The surface this binder covers is a helical face of a sigma factor from Microbacterium, where aromatic and aliphatic side chains lie among charged, mostly acidic ones. The binder is a helical minibinder of 80 residues.

Target sequence, which may be one domain of the protein: MTTLAPSPRTGEDDPWAGASALLPRVARGDQLAFAELYDLTAGGMFGLLRGMVDDPLRAEKLLEDVFLDVWTRAASFPGRHGSVASWLYGIARRAAARVEPTGSLEDGSAVA

Starting binder: RKLTWRQRRKFRKALLLFALKYPDFAYELLSSVFFGTTDAEVIYERLKEIAEEVKKEEDEEVNKAIDALIEAYEKIVKED

Computed backbone of the complex, before any changes:
């Protein structure tokens, strides 16, 4: 049940495909669409962020950062060319990289 | 008196929605209110302190919105 990683298709196999119609409305400043998108996706996004950082409180803060980025970047959602899940994952990676400067955690990973 | 993860998530959503509508106050609310704590009283005191700062701008629409945010917090705490 956790084999959702292979979802290469645009929009058709996206577990959040029903949310793709919300993104144009979010881009137009529709806060109700934003709140609905949050309700549909925030739980899964938190799980992804927990895999990127160890501290659950930090992951909660990152989740906020992700949705601020969603608000500002909704107009750049590729629509037909991308899935909502893939697009949100890219935002999550970007948010996690900004909180984890290149020196501290990457040094720990390099030690492996 | 620690807020549960569900209470924190619910209030973080409310904070986020407020911050989108009133971005001049977003940074302080989102960066300060939950910093380093899950204690309901500490969070409440921080929220009230930020609200007093926001009210110095004397914008009645914003003042009503921040009061509603505080009231939402109080309801969330009482649900437990």
């Amino acid at each position: 049940m956790t084999t959702l990683a292979p979802s290469p298709r645009t929009g058709e196999d996206d577990p959040w495909a029903g949310a793709s119609a919300l993104l144009p409305r979010v881009a137009r400043g529709d806060q109700l669409a934003f709140a609905e998108l949050y309700d549909l996706t925030a739980g899964g996004m938190f799980g992804l962020l927990r895999g990127m950082v160890d501290d659950p409180l930090r992951a909660e803060k990152l989740l906020e950062d992700v949705f601020l980025d969603v608000w500002t970047r909704a107009a750049s959602f590729p629509g037909r060319h991308g899935s909502v899940a893939s697009w949100l994952y890219g935002i999550a990676r970007r948010a996690a990289a900004r909180v984890e400067p290149t020196g501290s955690l990457e040094d720990g990973s390099a030690v492996a | 008196r620690k807020l549960t993860w569900r209470q924190r998530r619910k209030f973080r959503k409310a904070l986020l929605l407020f911050a989108l509508k009133y971005p001049d106050f977003a940074y302080e609310l989102l960066s300060s209110v939950f910093f380093g704590t899950t204690d309901a009283e500490v969070i409440y005191e921080r929220l009230k302190e930020i609200a007093e700062e926001v009210k110095k701008e004397e914008d009645e629409e914003v003042n009503k919105a921040i009061d509603a945010l505080i009231e939402a917090y109080e309801k969330i705490v009482k649900e437990d």

All structures and binding outcomes here are computational estimates, and none has been measured.

In the starting model, the binder's first helix lies along this face. Its W5, R9, L16, L17 and L20 meet nonpolar parts of the target, while its R8, R12 and K13 pair with the target's E60, E64 and D39. L30 in the binder's second helix and T38 in a loop also make contact. Every swap is made in the binder, on the best design so far.

Trial 1 combines L15->A and L16->N in the first helix, and the variant ranks far worse than the start. Binder L15 only grazes the target's E64, but L16 rests against the target's Y38, F67 and L68. After the swaps, the complex cannot be modelled reliably. A polar asparagine among those hydrophobic groups is a plausible cause, though the effects of the two swaps cannot be separated.

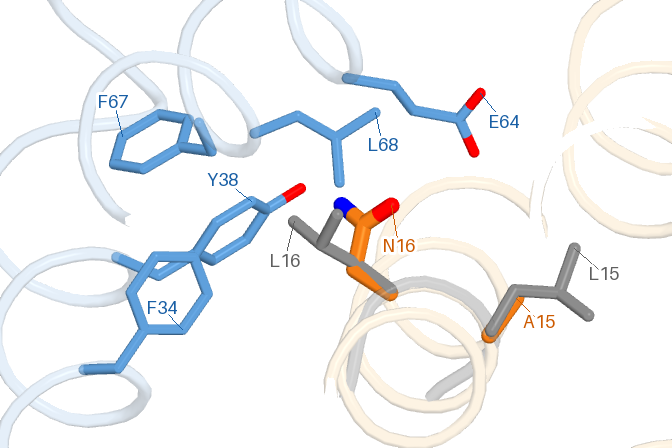
L15->A and L16->N, laid onto the earlier design's pose near target Y38, E64, F67 and L68, with old side chains gray, new ones orange and target residues blue. Throughout, dashed lines are the polar contacts of just the one model drawn; the description keeps to bonds found in a majority of the models.

Trial 2, R8->P, scores far below the starting design. The arginine, in the binder's first helix, forms a salt bridge with the target's E60, and the proline variant has no dependable placement on the target. Proline removes the charge and also lacks the backbone NH that a helix uses for hydrogen bonding, so either could be responsible.

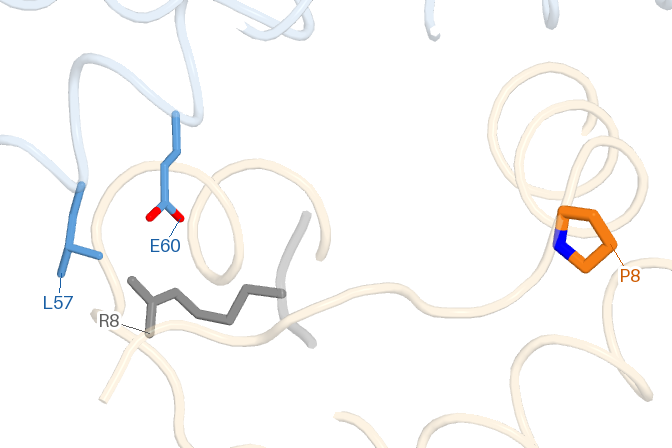
R8->P, laid onto the earlier design's pose beside target L57 and E60.

Trial 3 tries R8->Q and also ranks far worse, again leaving the binder's position uncertain. Glutamine sits comfortably in helices, so backbone disruption is an unlikely explanation here. What glutamine and proline share is the lack of a long, positively charged side chain, which suggests that the salt bridge to the target's E60 matters in its own right.

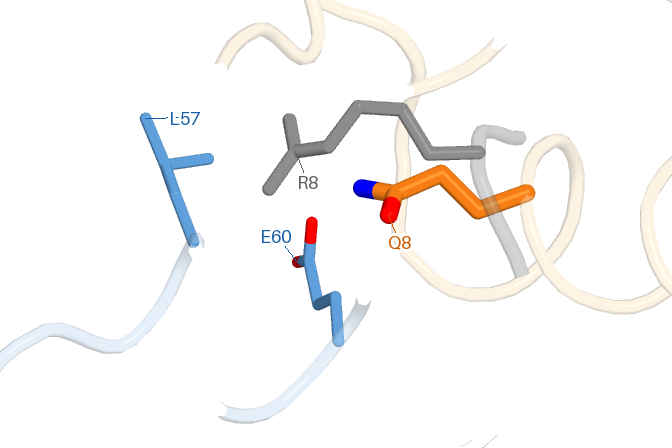
R8->Q, with target L57 and E60.

Trial 4 makes L30->R in the second helix, and the result is expected to be a stronger binder. The leucine lies against the target's E64 and L68. Arginine keeps those contacts, presumably through its aliphatic stem, and adds salt bridges to the target's E64 and D65. It also comes close to the target's positively charged K61, but the acidic partners appear to outweigh that repulsion. This becomes the best design so far, and R30 is carried forward.

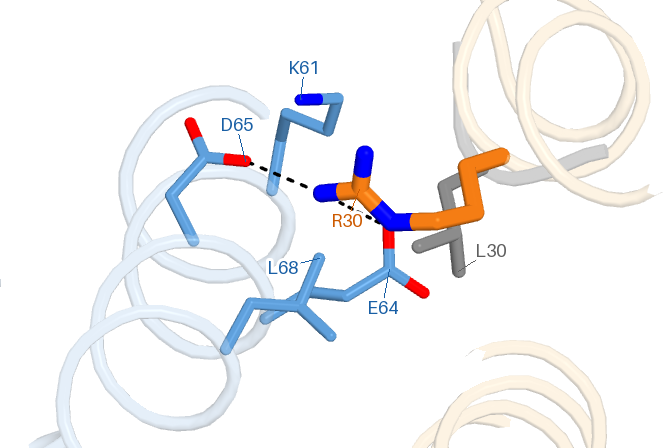
L30->R, with target K61, E64, D65 and L68.

In trial 5, L17->A scores below the best design so far. From the first helix, the leucine covers the target's F34 and A35, whereas alanine reaches neither and only brushes the target's Q31. A methyl group is probably too small to bury this hydrophobic patch, and L17 stays.

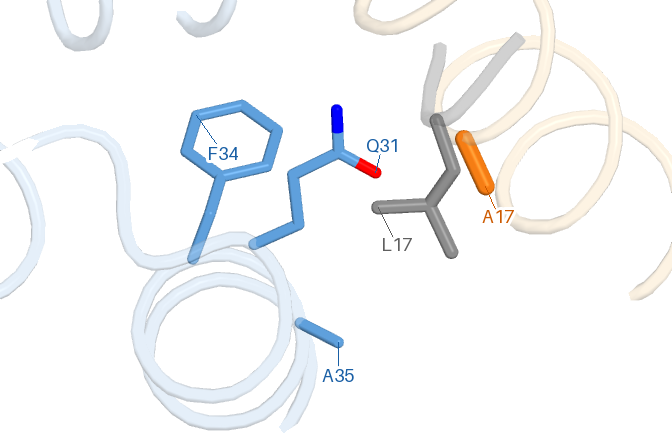
L17->A, with target Q31, F34 and A35.

Trial 6, L20->K, gives what is expected to be a much weaker binder. One helical turn beyond L17, the binder's L20 nestles against the target's Q31, F34 and W71. With lysine there, no convincing bound arrangement emerges. The likely difficulty is that a charged amine must give up water beside these aromatic rings, with no acid among the leucine's partners to compensate.

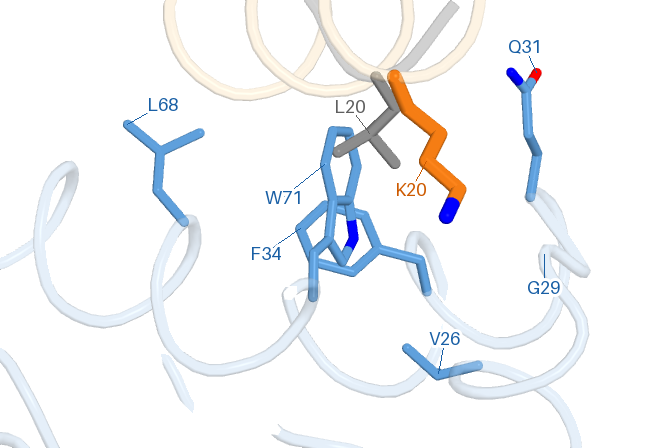
L20->K, with target V26, G29, Q31, F34, L68 and W71.

Trial 7 reverses a charge on the first helix with K21->E and ranks about level with the best design so far. The lysine makes only glancing contact with the target's Q31, and the glutamate forms a hydrogen bond to it. A hydrogen bond at the edge of an interface competes with water, which may be why this one brings no clear gain. The swap is not kept.

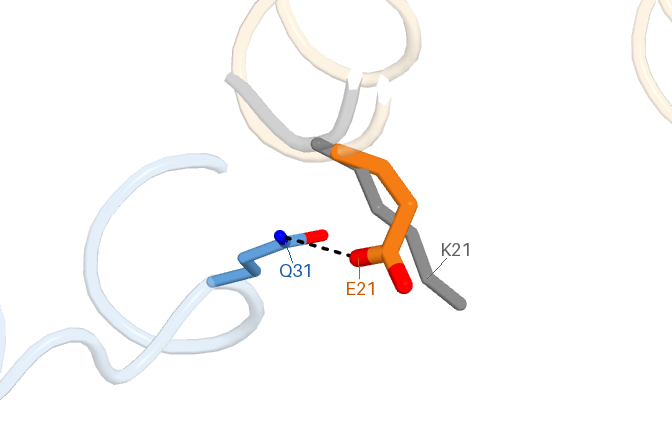
K21->E, with target Q31.

Trial 8, T37->Q, leaves the score essentially unchanged. This loop threonine just skims the target's L57, and the glutamine has no lasting contact with the target. Elsewhere, the binder's W5 picks up the target's P56 and L57, and the binder's K13 settles against the target's D39, without a net benefit. Position 37 seems to contribute little, and the threonine remains.

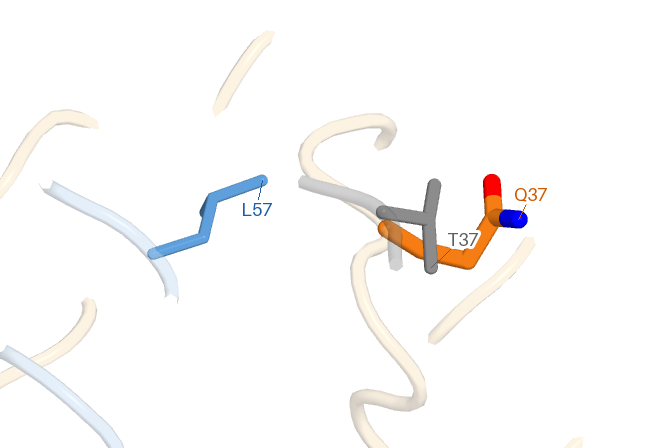
T37->Q, with target L57.

With L20->M, trial 9 ranks worse. Methionine meets the same target residues as leucine, Q31, F34 and W71, and the binder's K21 even gains contact with Q31, so the contacts alone do not explain the drop. One possibility is that branched leucine fits the site more snugly than the flexible methionine chain, making shape important as well as hydrophobicity.

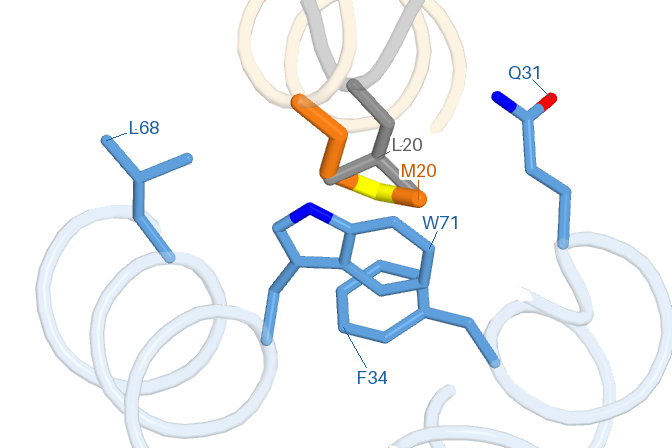
L20->M, with target Q31, F34, L68 and W71.

Trial 10 pairs R8->E with L20->F and scores far below the best design so far. At binder position 8, the salt bridge to the target's E60 disappears, and the glutamate stays at the fringe of the target's L57 and E60. At position 20, phenylalanine keeps the target's F34 and W71 but trades Q31 for L68. Replacing an acid's positive partner with another acid looks unfavorable, in line with trials 2 and 3, but phenylalanine is not tested alone and its share is unknown.

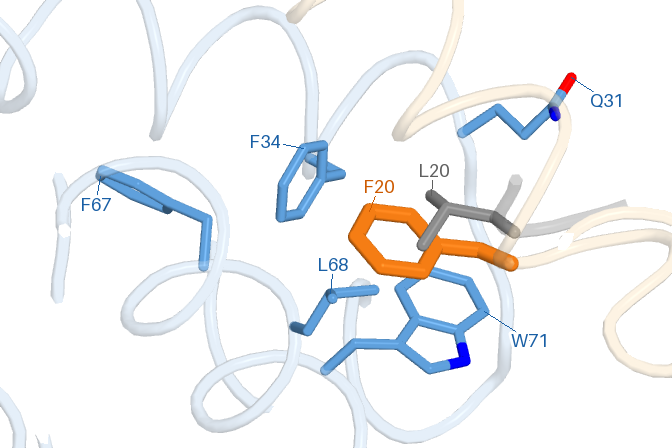
L20->F, with target Q31, F34, F67, L68 and W71.

Trial 11, R9->L, scores above the best design so far. In that design, this first-helix arginine leans on the target's Y38 and has no salt bridge. Leucine instead tucks against the target's F46 and L63, and the binder's backbone at this position forms a hydrogen bond to Y38. A compact nonpolar side chain appears better matched to this hydrophobic spot than a long charged one. L9 is carried forward alongside R30.

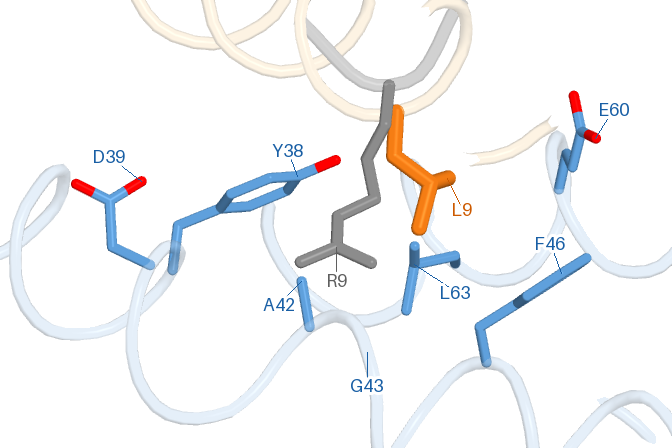
R9->L, with target Y38, D39, A42, G43, F46, E60 and L63.

Trial 12 makes L9->K, and the variant is expected to be a weaker binder. Lysine retains the backbone hydrogen bond to the target's Y38, but like the original arginine it lies along Y38 and misses F46 and L63. Nearby, the binder's W5 gains contact with the target's E60, while the binder's R8 sits less closely against it. Since the hydrogen bond survives, leucine's advantage probably comes from its hydrophobic contacts.

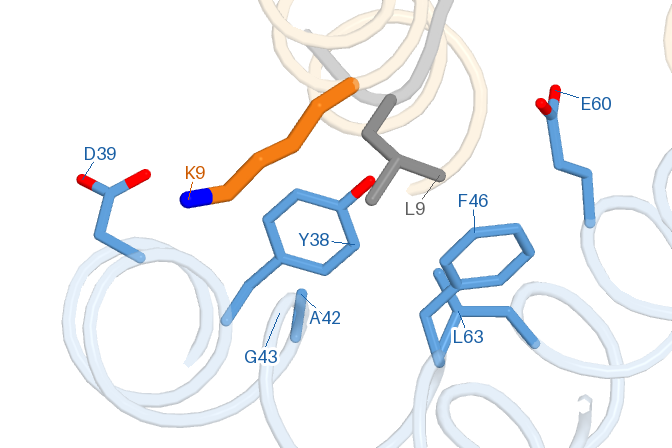
L9->K, with target Y38, D39, A42, G43, F46, E60 and L63.

Trial 13 combines L9->K with V42->K and ranks worse than the best design so far. Binder position 42, in the third helix, has no persistent target contact as either valine or lysine. K9 again keeps the hydrogen bond to the target's Y38 and gives up F46 and L63. The binder's W5 gains the target's E60, and its L16 loses the target's F67. L9->K alone already lowers the ranking, so this says little about V42->K. Neither swap is kept.

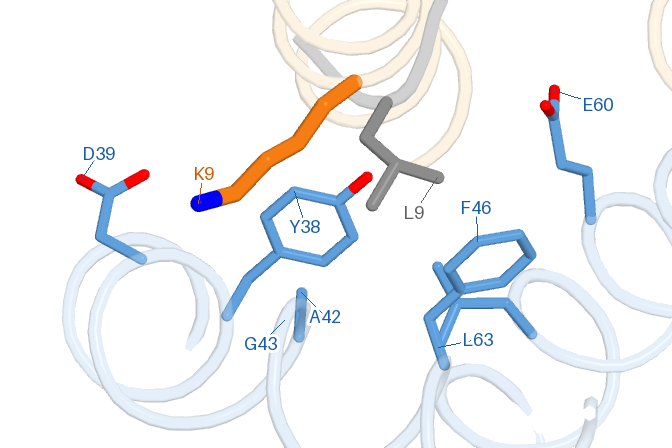
L9->K, with target Y38, D39, A42, G43, F46, E60 and L63.

In trial 14, R30->Q scores below the best design so far. Glutamine avoids the like-charge encounter with the target's K61 and forms a hydrogen bond to E64, but it loses the salt bridges to E64 and D65 and the contact with L68. The binder's R12 also loosens against the target's E64. As arginine outranks both leucine and glutamine here, the site seems to reward a long stem combined with a positive tip.

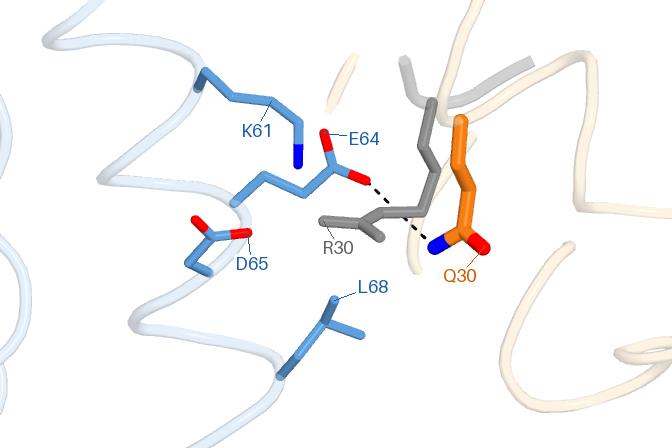
R30->Q, with target K61, E64, D65 and L68.

Trial 15 brings together K21->D and V54->L, and it ranks better. At binder position 21, aspartate replaces the lysine's faint contact with a hydrogen bond to the target's Q31. Position 54, in the third helix, stays clear of the target before and after, so any effect would be indirect, perhaps through the binder's own fold. Glutamate bonds to Q31 in trial 7 without a gain, so the hydrogen bond is not a sufficient explanation, and neither swap can be credited alone. Both are carried forward.

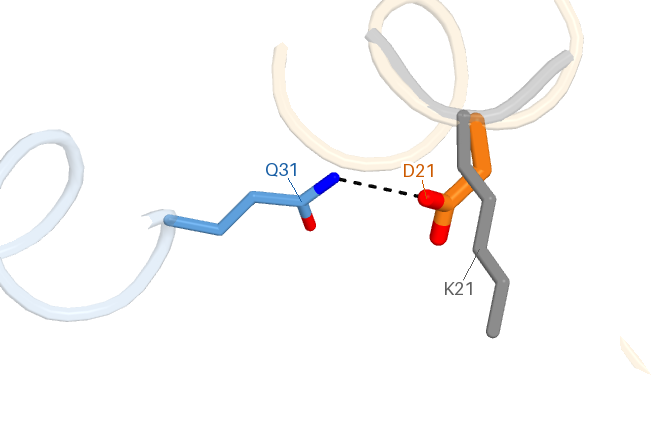
K21->D, with target Q31.

Trial 16, R8->Q with K13->E, is expected to be a far weaker binder than the best design so far. Q8 loses the salt bridge to the target's E60 and the contact with L57. Binder K13 lies against the target's A35, Y38 and D39 and forms a salt bridge with D39, whereas E13 keeps Y38 and brings its negative charge close to D39. The binder's L9 also loses the target's F46 and L63, and its R12 loosens against E64. Repulsion at D39 plausibly contributes, but R8->Q alone causes a large drop in trial 3, so the cost of K13->E is unresolved.

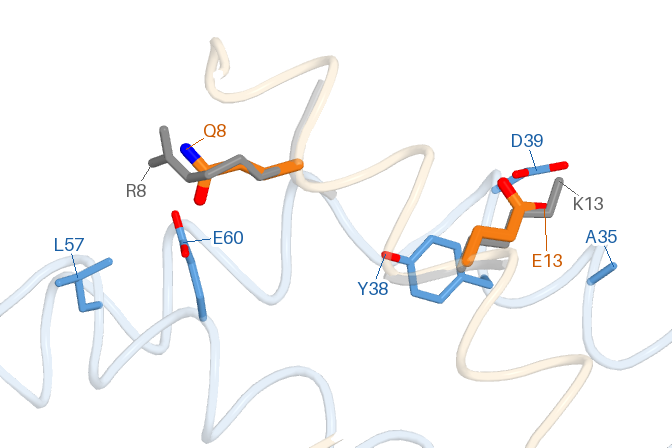
R8->Q and K13->E, with target A35, Y38, D39, L57 and E60.

The best design overall comes from trial 15 and carries R9->L, K21->D, L30->R and V54->L. It ranks far better than the start, and its interface is predicted with confidence.

Final binder: RKLTWRQRLKFRKALLLFALDYPDFAYELRSSVFFGTTDAEVIYERLKEIAEELKKEEDEEVNKAIDALIEAYEKIVKED

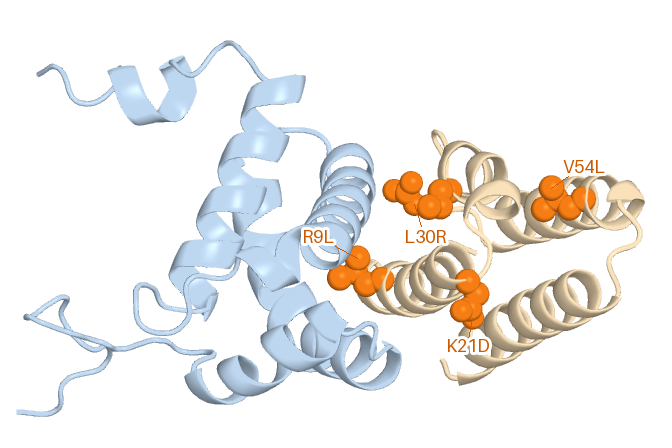
The whole final complex, with the target pale blue, the binder pale orange and the side chains that differ from the start as orange spheres.

For this target, the predictions favor a helix that offers leucines to the hydrophobic patches and positive side chains to the neighboring acids. Binder L9 suits the target's F46 and L63, L17 covers F34 and A35, and L20 fits against F34 and W71. Binder L16, against the target's Y38, F67 and L68, also looks worth keeping, although it is changed only together with L15. Among the charges, the evidence is clearest for binder R8 facing the target's E60 and for R30 reaching E64 and D65 from the second helix. Binder R12 at the target's E60 and E64, K13 at D39 and W5 at F46 complete the modelled core of the interface, but none is tested alone. D21 and L54 are supported only as a pair.

The predictions argue against removing the charge at binder position 8 or 30, putting a positive side chain at 9 or 20, shrinking 17 to alanine, or replacing L20 even with methionine. Acids facing the target's E60 or D39 appear only in paired swaps, but both variants rank far worse, so they too are best avoided.